Designing a minibinder for a Vibrio DUF2750 domain-containing protein

Target sequence: MSKLTSDVEQNLALFIQETKASELVWGLKNDEGWLACDSTEFENSEVMPFWSSEEEAKTHNVEEWADFEVLHIPLDIFVEDWLLTLAEDGVLIGANWNAQLDGKEIEPSDVAKLYLK

Starting design of the binder: SAEEALGPEPGEELIEEYEEDGVYYFVLQIRSLNGELRRFRQRSKSYSWALLRAAKVLKVQRRRLAEEAQ

The two are predicted to dock like this:
């Protein structure tokens, strides 16, 4: 059962909480790479969505994204390598988007700060 | 029509709709509080999915503009 709601700030808080607890970050990947899509908040920007559990990521493995595979990244690798690389590439982080694809689009450096608290 | 389904409000416009190499595109133009125009291109190999994403741009931008006005 999905824990995500229409409260995108609560979903972001859950993202940080659960990834810290499991030490895993979940995403969608296919033969071409990890999922990236057009930002709805910022012009000329891409966003890469991630989820704090396998179950939540699986809810998005449908429709256009049905040909992706649900995979995880160790949290330390996500924070130490991925956030830096995505920041250099100007790619935003989508954190725990709900079934309607509502959710935060966040600068990787701001995500990193949330893990330091 | 796509415009009818999207229901743009004042300051919002669907300025382009096209298909290229099997991908459907919708380009939304949104007027910001300072009068500048923001443009958002949404695309998908699925027409209905691309349209859904375009609708999400409108929803997100309405929320952002309301927050910016506070």
């Amino acid at each position: 059962m999905s824990k995500l709601t229409s409260d995108v700030e609560q979903n972001l808080a859950l993202f940080i909480q659960e990834t810290k607890a499991s030490e895993l970050v979940w995403g969608l990947k296919n033969d071409e790479g990890w999922l990236a899509c057009d930002s709805t908040e910022f012009e000329n920007s891409e966003v890469m969505p991630f989820w704090s559990s396998e179950e939540e990521a699986k809810t998005h493995n449908v429709e256009e994204w049905a040909d992706f595979e649900v995979l995880h990244i160790p949290l330390d690798i996500f924070v130490e390598d991925w956030l830096l690389t995505l920041a250099e590439d100007g790619v935003l982080i989508g954190a725990n988007w709900n079934a309607q694809l509502d959710g935060k689009e966040i600068e990787p450096s701001d995500v990193a700060k949330l893990y330091l608290k | 029509s796509a415009e009818e389904a999207l229901g743009p409000e004042p300051g919002e416009e669907l300025i382009e709709e096209y298909e290229e190499d099997g991908v459907y595109y919708f380009v939304l133009q949104i007027r910001s509080l300072n009068g500048e125009l923001r443009r958002f291109r949404q695309r998908s190999k699925s027409y209905s999915w691309a349209l859904l994403r375009a609708a999400k741009v409108l929803k997100v931008q309405r929320r952002r503009l309301a927050e910016e006005a506070q």

All structures and outcomes here are computed predictions, and none has been confirmed by experiment.

Q: After L37K/V60S, how well does the binder bind?

A: Probably less well than the parent, the best design so far, which stays. Binder V60, on helix 2, rests against target T40 and E41, whereas serine only grazes them. Position 37, on strand 3, just brushes target E43 either way. The lost packing is a plausible cause, though the replacements are not tested separately.

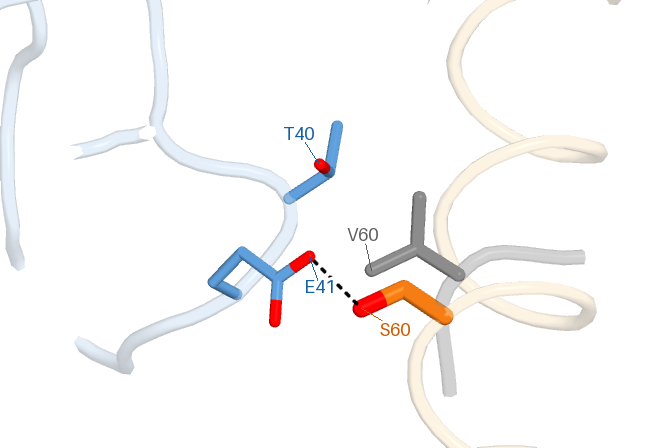
V60S beside target T40 and E41, with the old side chain gray, the new one orange and target residues blue. In every panel, a dashed line is a polar contact in that particular model; the text counts only contacts that most of the models share.

Q: How would F40V/K59H change the binder's engagement with the target?

A: It is predicted to weaken engagement greatly, leaving no reliable bound structure. Binder F40, on strand 3, lies across the target loop from T40 to E43, a surface valine may be too small to cover. Binder K59, on helix 2, only skims target D102, but its replacement could contribute too.

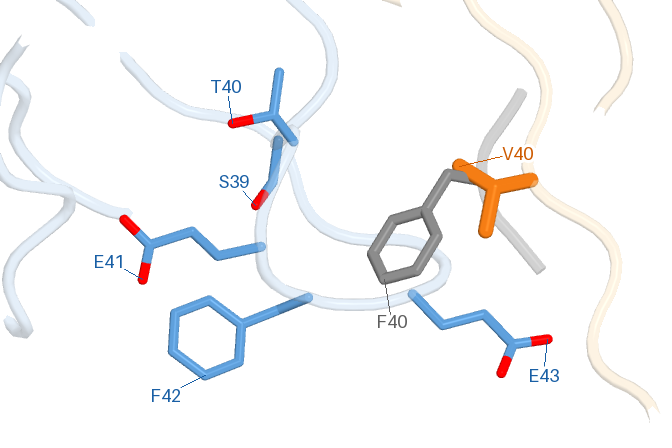
F40V with target residues S39 to E43.

Q: Is Q42F likely to strengthen binding?

A: No, it probably weakens it severely, and the binder can no longer be placed with confidence. Binder Q42, on strand 3, hydrogen bonds to the backbone of target S39. Phenylalanine is bulkier and its ring cannot make that bond, either of which could explain the loss.

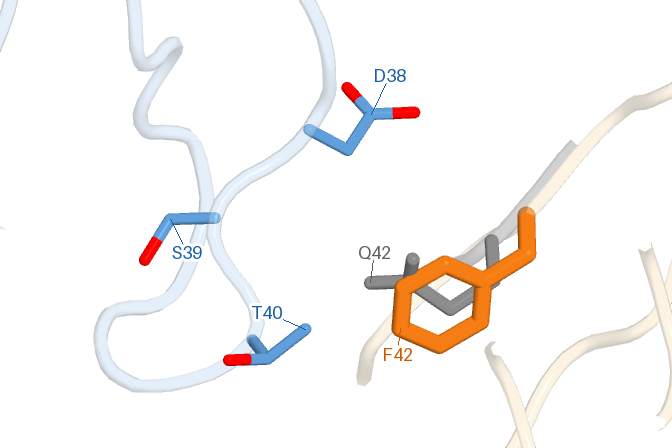
Q42F with target D38, S39 and T40.

Q: Which tag fits the predicted binding of Q42H/S44D: better, worse or tie?

A: Worse by far, with no dependable complex. Histidine is polar but may not reach the target S39 backbone as glutamine does. Further along strand 3, binder S44 hydrogen bonds to target E64, which an aspartate would tend to repel. Either replacement could be responsible.

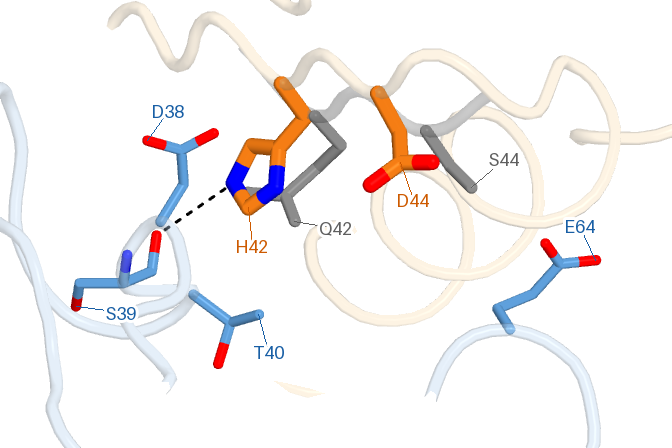
Q42H/S44D with target D38, S39, T40 and E64.

Q: After R53M, how well does the binder bind?

A: Probably better than before, and this variant becomes the parent. Binder R53, on helix 2, only brushes target C37, T40, E64 and W65, while methionine settles against target L101. Binder Q42 gains a hydrogen bond to the target D38 backbone, and binder W49 now meets target W65. A flexible nonpolar side chain seems to suit this spot better than a charge without a firm partner.

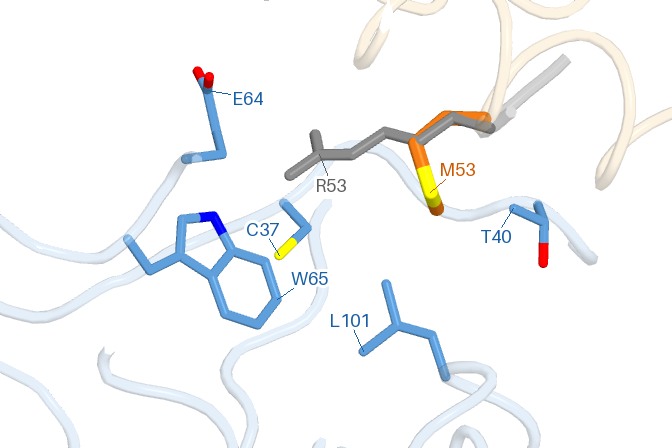
R53M with target C37, T40, E64, W65 and L101.

Q: How would Q42Y change the binder's engagement with the target?

A: Engagement is expected to weaken sharply, and no trustworthy complex emerges. Binder Q42 now bonds to the backbone of target D38 and S39. Tyrosine has a hydroxyl, but at the far end of a rigid ring, so the position seems to need glutamine's shape as well as its polarity.

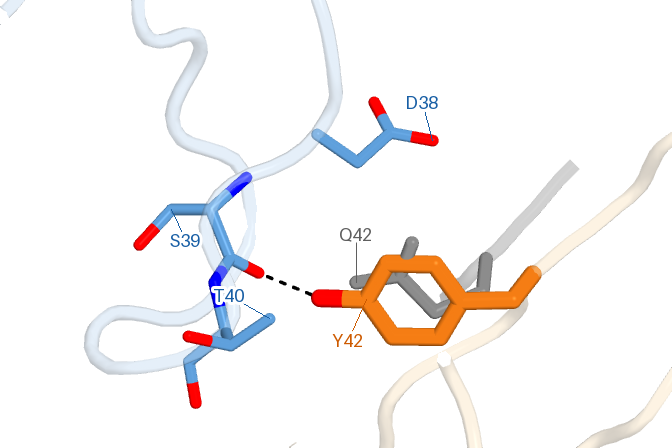
Q42Y with target D38, S39 and T40.

Q: Is L14A/F40W likely to strengthen binding?

A: No, it probably weakens it greatly, and the binder's placement becomes uncertain. Tryptophan may be too large for the space binder F40 fills against target T40, F42 and E43. Binder L14, on strand 1, has no lasting contact with the target, but shrinking it might disturb the binder's own fold.

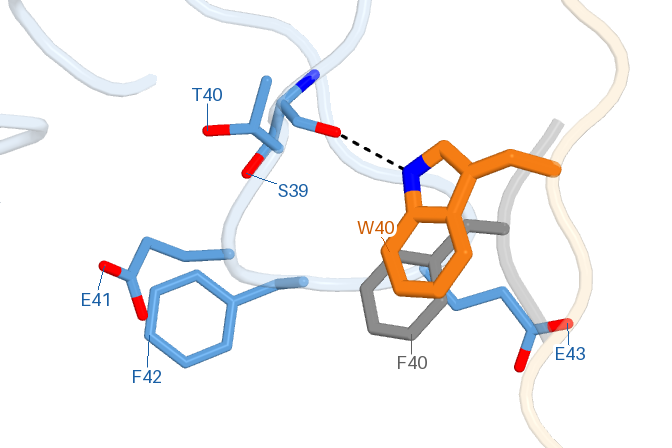
F40W with target residues S39 to E43.

Q: Is the predicted binding of R38E/K59R better, worse or a tie?

A: Much worse, without a convincing bound arrangement. Binder R38, on strand 3, leans on target E43, so glutamate would put a negative charge beside an acidic loop. That seems a likelier cause than K59R, which keeps a positive charge near target D102, although neither is isolated.

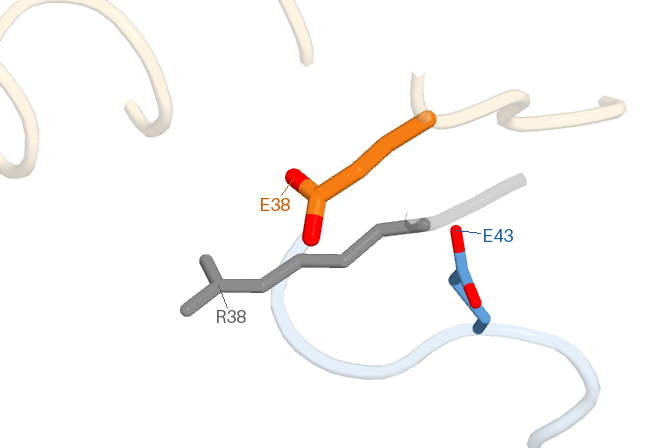
R38E with target E43.

Q: After R38Q/F40L, how well does the binder bind?

A: Probably far less well than before, with no well-defined complex. Glutamine removes the binder's positive charge beside target E43, and leucine stays nonpolar but lacks the flat ring that covers target T40, F42 and E43. Their separate effects are unknown.

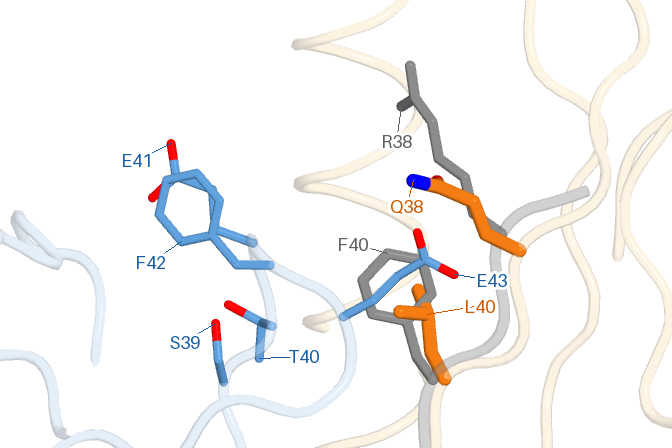
R38Q/F40L laid onto the parent's pose, with target residues S39 to E43.

Q: How would R39T/W49E change the binder's engagement with the target?

A: It leaves predicted engagement about unchanged, so the parent stays. Binder position 39, on strand 3, bonds to target E43 through its backbone, which threonine preserves. On helix 2, glutamate gives up W49's contact with target L101 but still lies against target E64 and W65, and hydrogen bonds to the latter. Binder K45 gains a salt bridge to target E32, while binder S44 loses its bond to target E64. These and other shifts may cancel out.

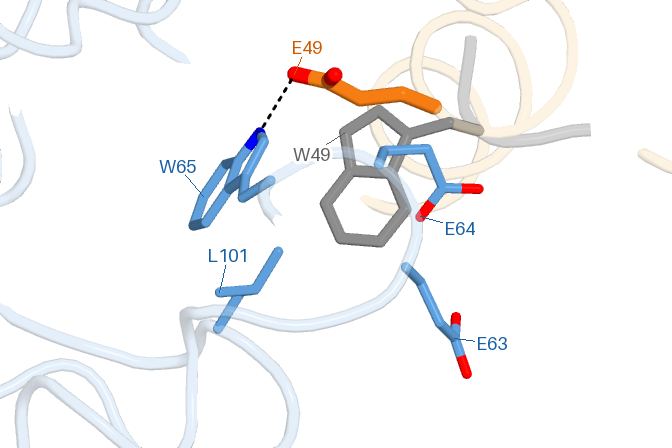
W49E with target E63, E64, W65 and L101.

Q: Is L37F likely to strengthen binding?

A: No, it is probably neutral, and the replacement is not kept. Like leucine, phenylalanine only grazes target E43, so the added ring apparently finds little to cover. Binder F40 picks up contact with target E41, while binder Q42 and R43 loosen their hold on target D38.

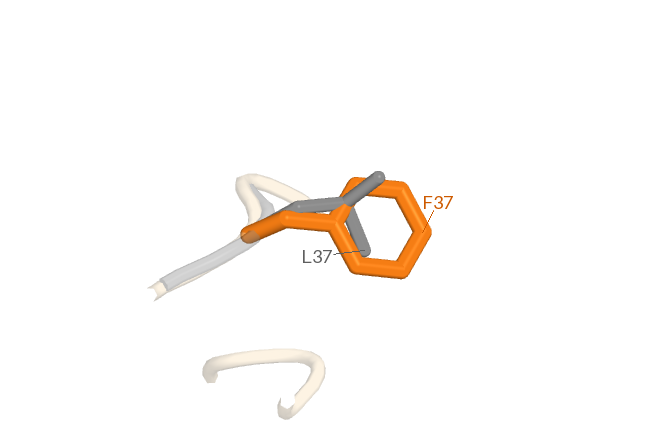
L37F, with no target residue near enough to be drawn.

Q: Which tag fits the predicted binding of F40K/V60Q: better, worse or tie?

A: Worse by a wide margin, and the binder finds no clear position. Although the target loop is acidic, lysine may be a poor substitute for the ring of binder F40 against target T40, F42 and E43. Glutamine also alters binder V60's fit against target T40 and E41, so the cause is unresolved.

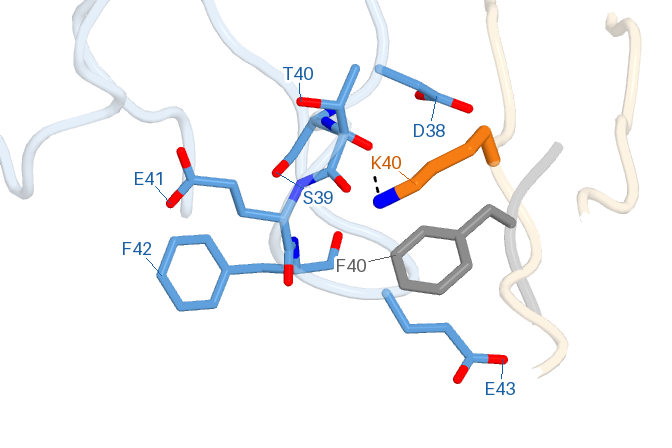
F40K with target residues D38 to E43.

Q: After V60N, how well does the binder bind?

A: Probably about as well as before, and the parent keeps valine. Asparagine hydrogen bonds to target T40 and E41 and still rests against the latter. Binder R63 gains a salt bridge to target E41, while some contacts with target D38 fade. Given the earlier serine variant, staying in close contact may matter more here than being nonpolar.

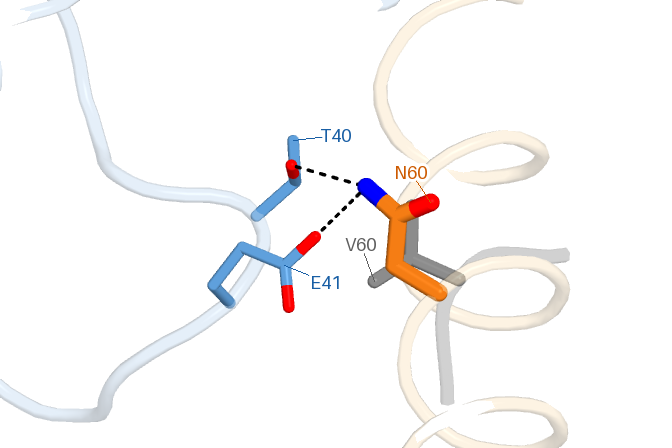
V60N with target T40 and E41.

Q: How would R39V/R41M change the binder's engagement with the target?

A: It is predicted to strengthen engagement, and both replacements pass into the new parent. Valine keeps the backbone hydrogen bond to target E43. Binder R41, also on strand 3, forms a salt bridge with target D38, which methionine merely brushes. Binder F40 gains contact with target E41, but the contacts do not readily explain the improvement. Valine's preference for strands may help steady the binder.

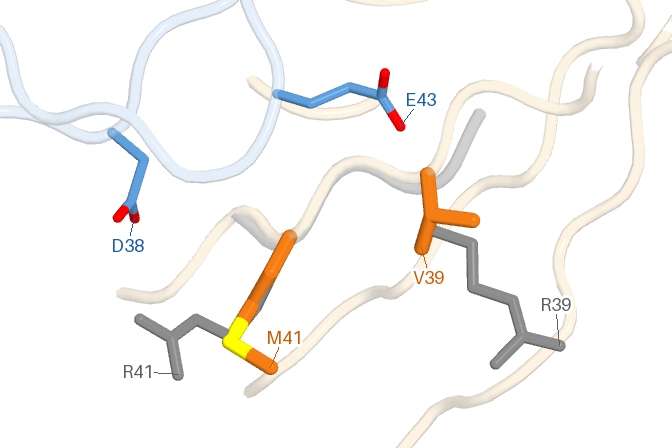
R39V/R41M with target D38 and E43.

Q: Is L37A/R64E likely to strengthen binding?

A: No, it probably weakens it greatly. Binder R64, on helix 2, lies along target E41 and hydrogen bonds to its backbone, whereas glutamate sets like charges side by side. Binder V60 and Q61 also lose their contacts with target E41. Position 37 stays marginal as alanine, so repulsion is the likelier cause, though it is not tested alone.

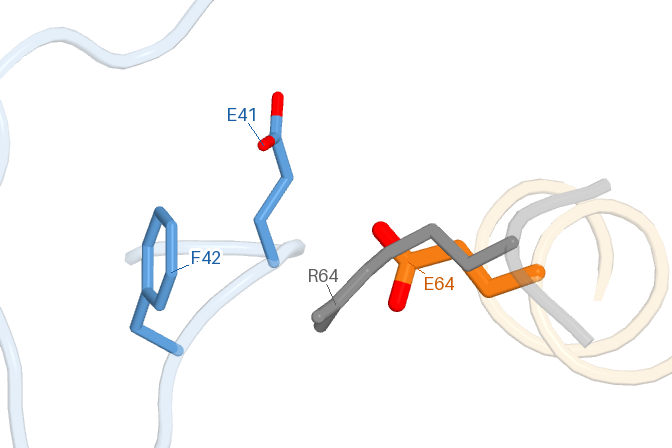
Binder R64E with target E41 and F42.

Q: Is the predicted binding of N34S better, worse or a tie?

A: A tie, so the parent is unchanged. Binder position 34 sits in a loop and makes no consistent contact with the target as asparagine or serine, which presumably explains why it matters little.

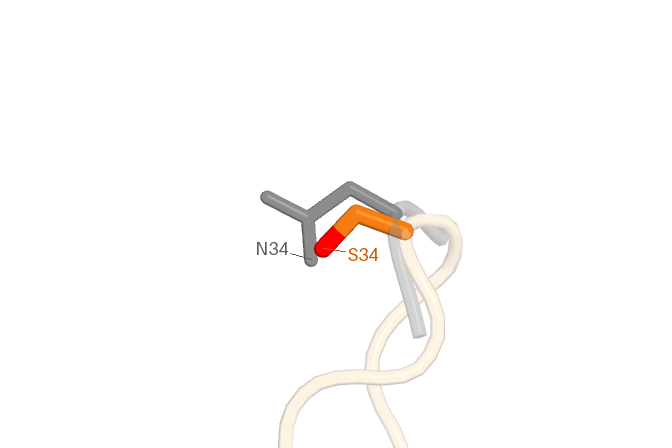
N34S, with no target residue near enough to be drawn.

Q: After W49F/K59E, how well does the binder bind?

A: Probably better than before, and the pair is carried forward. Phenylalanine covers target E64, W65 and L101 just as tryptophan does, and binder position 59 has no stable target contact before or after. Binder S44 loses its bond to target E64, and binder M53 its contact with target L101. The contacts do not account for the gain, and neither replacement can be credited alone.

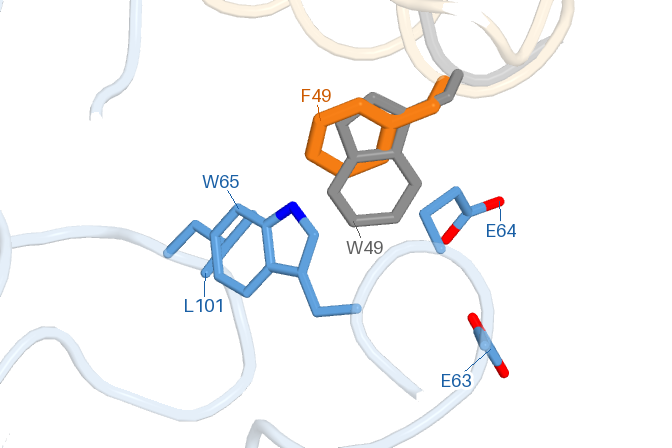
W49F with target E63, E64, W65 and L101.

Q: How would Q61F change the binder's engagement with the target?

A: It is expected to weaken engagement, so the parent stays. Binder Q61, on helix 2, hydrogen bonds to the backbone of target T40 and E41, while phenylalanine makes no lasting contact. Binder V60 also slips off target T40. The glutamine appears to help pin the helix to this loop.

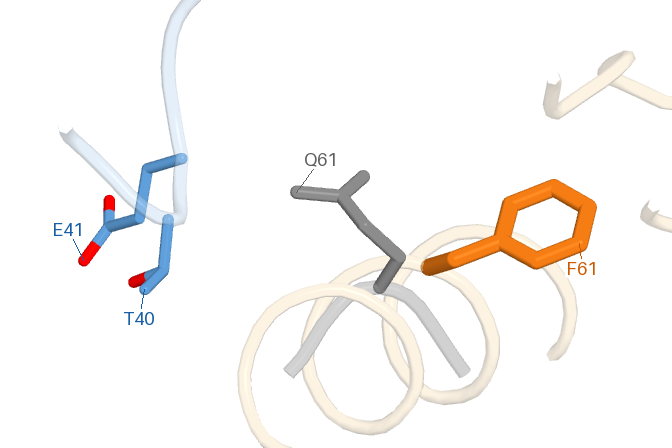
Q61F with target T40 and E41.

The best design overall carries R39V/R41M/W49F/R53M/K59E. Its modelled interface is confident, and it is predicted to bind far better than the starting design.

Final sequence: SAEEALGPEPGEELIEEYEEDGVYYFVLQIRSLNGELRVFMQRSKSYSFALLMAAKVLEVQRRRLAEEAQ

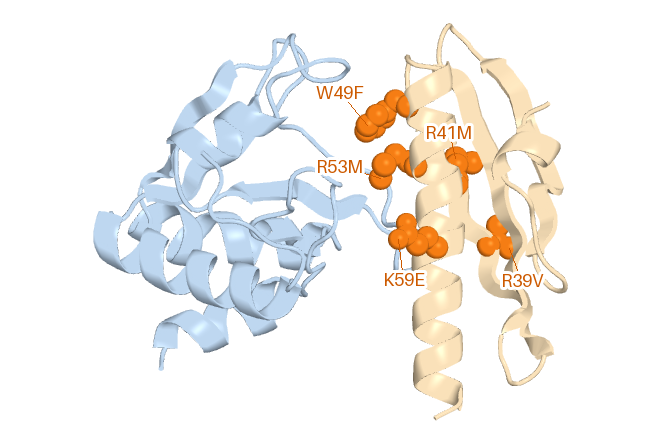
The final complex, with the target pale blue, the binder pale orange and side chains that differ from the start as orange spheres.

The predictions favor a binder that grips the target loop from D38 to E43 between strand 3 and helix 2. Glutamines at binder positions 42 and 61 bond to the loop's backbone, and the aromatic replacements tried there all lower predicted binding. Phenylalanine is favored at binder 40, although its alternatives are only tested in pairs. Binder 60 can be valine or asparagine, each staying close to target T40 and E41. Binder 39 bonds through its backbone and accepts varied side chains.

The favored design keeps binder R38, R43 and R64 against target E43, D38 and E41 respectively, and binder K45 and K56 paired with target E32 and D102. Glutamate at binder 38 or 64 looks best avoided. Yet positive charge is not favored everywhere, since arginines at binder 39, 41 and 53 give way to nonpolar residues. Near target W65 and L101, the predictions favor methionine at binder 53 and retain phenylalanine at 49, a more tolerant position, while binder 34 and 37 appear to offer little.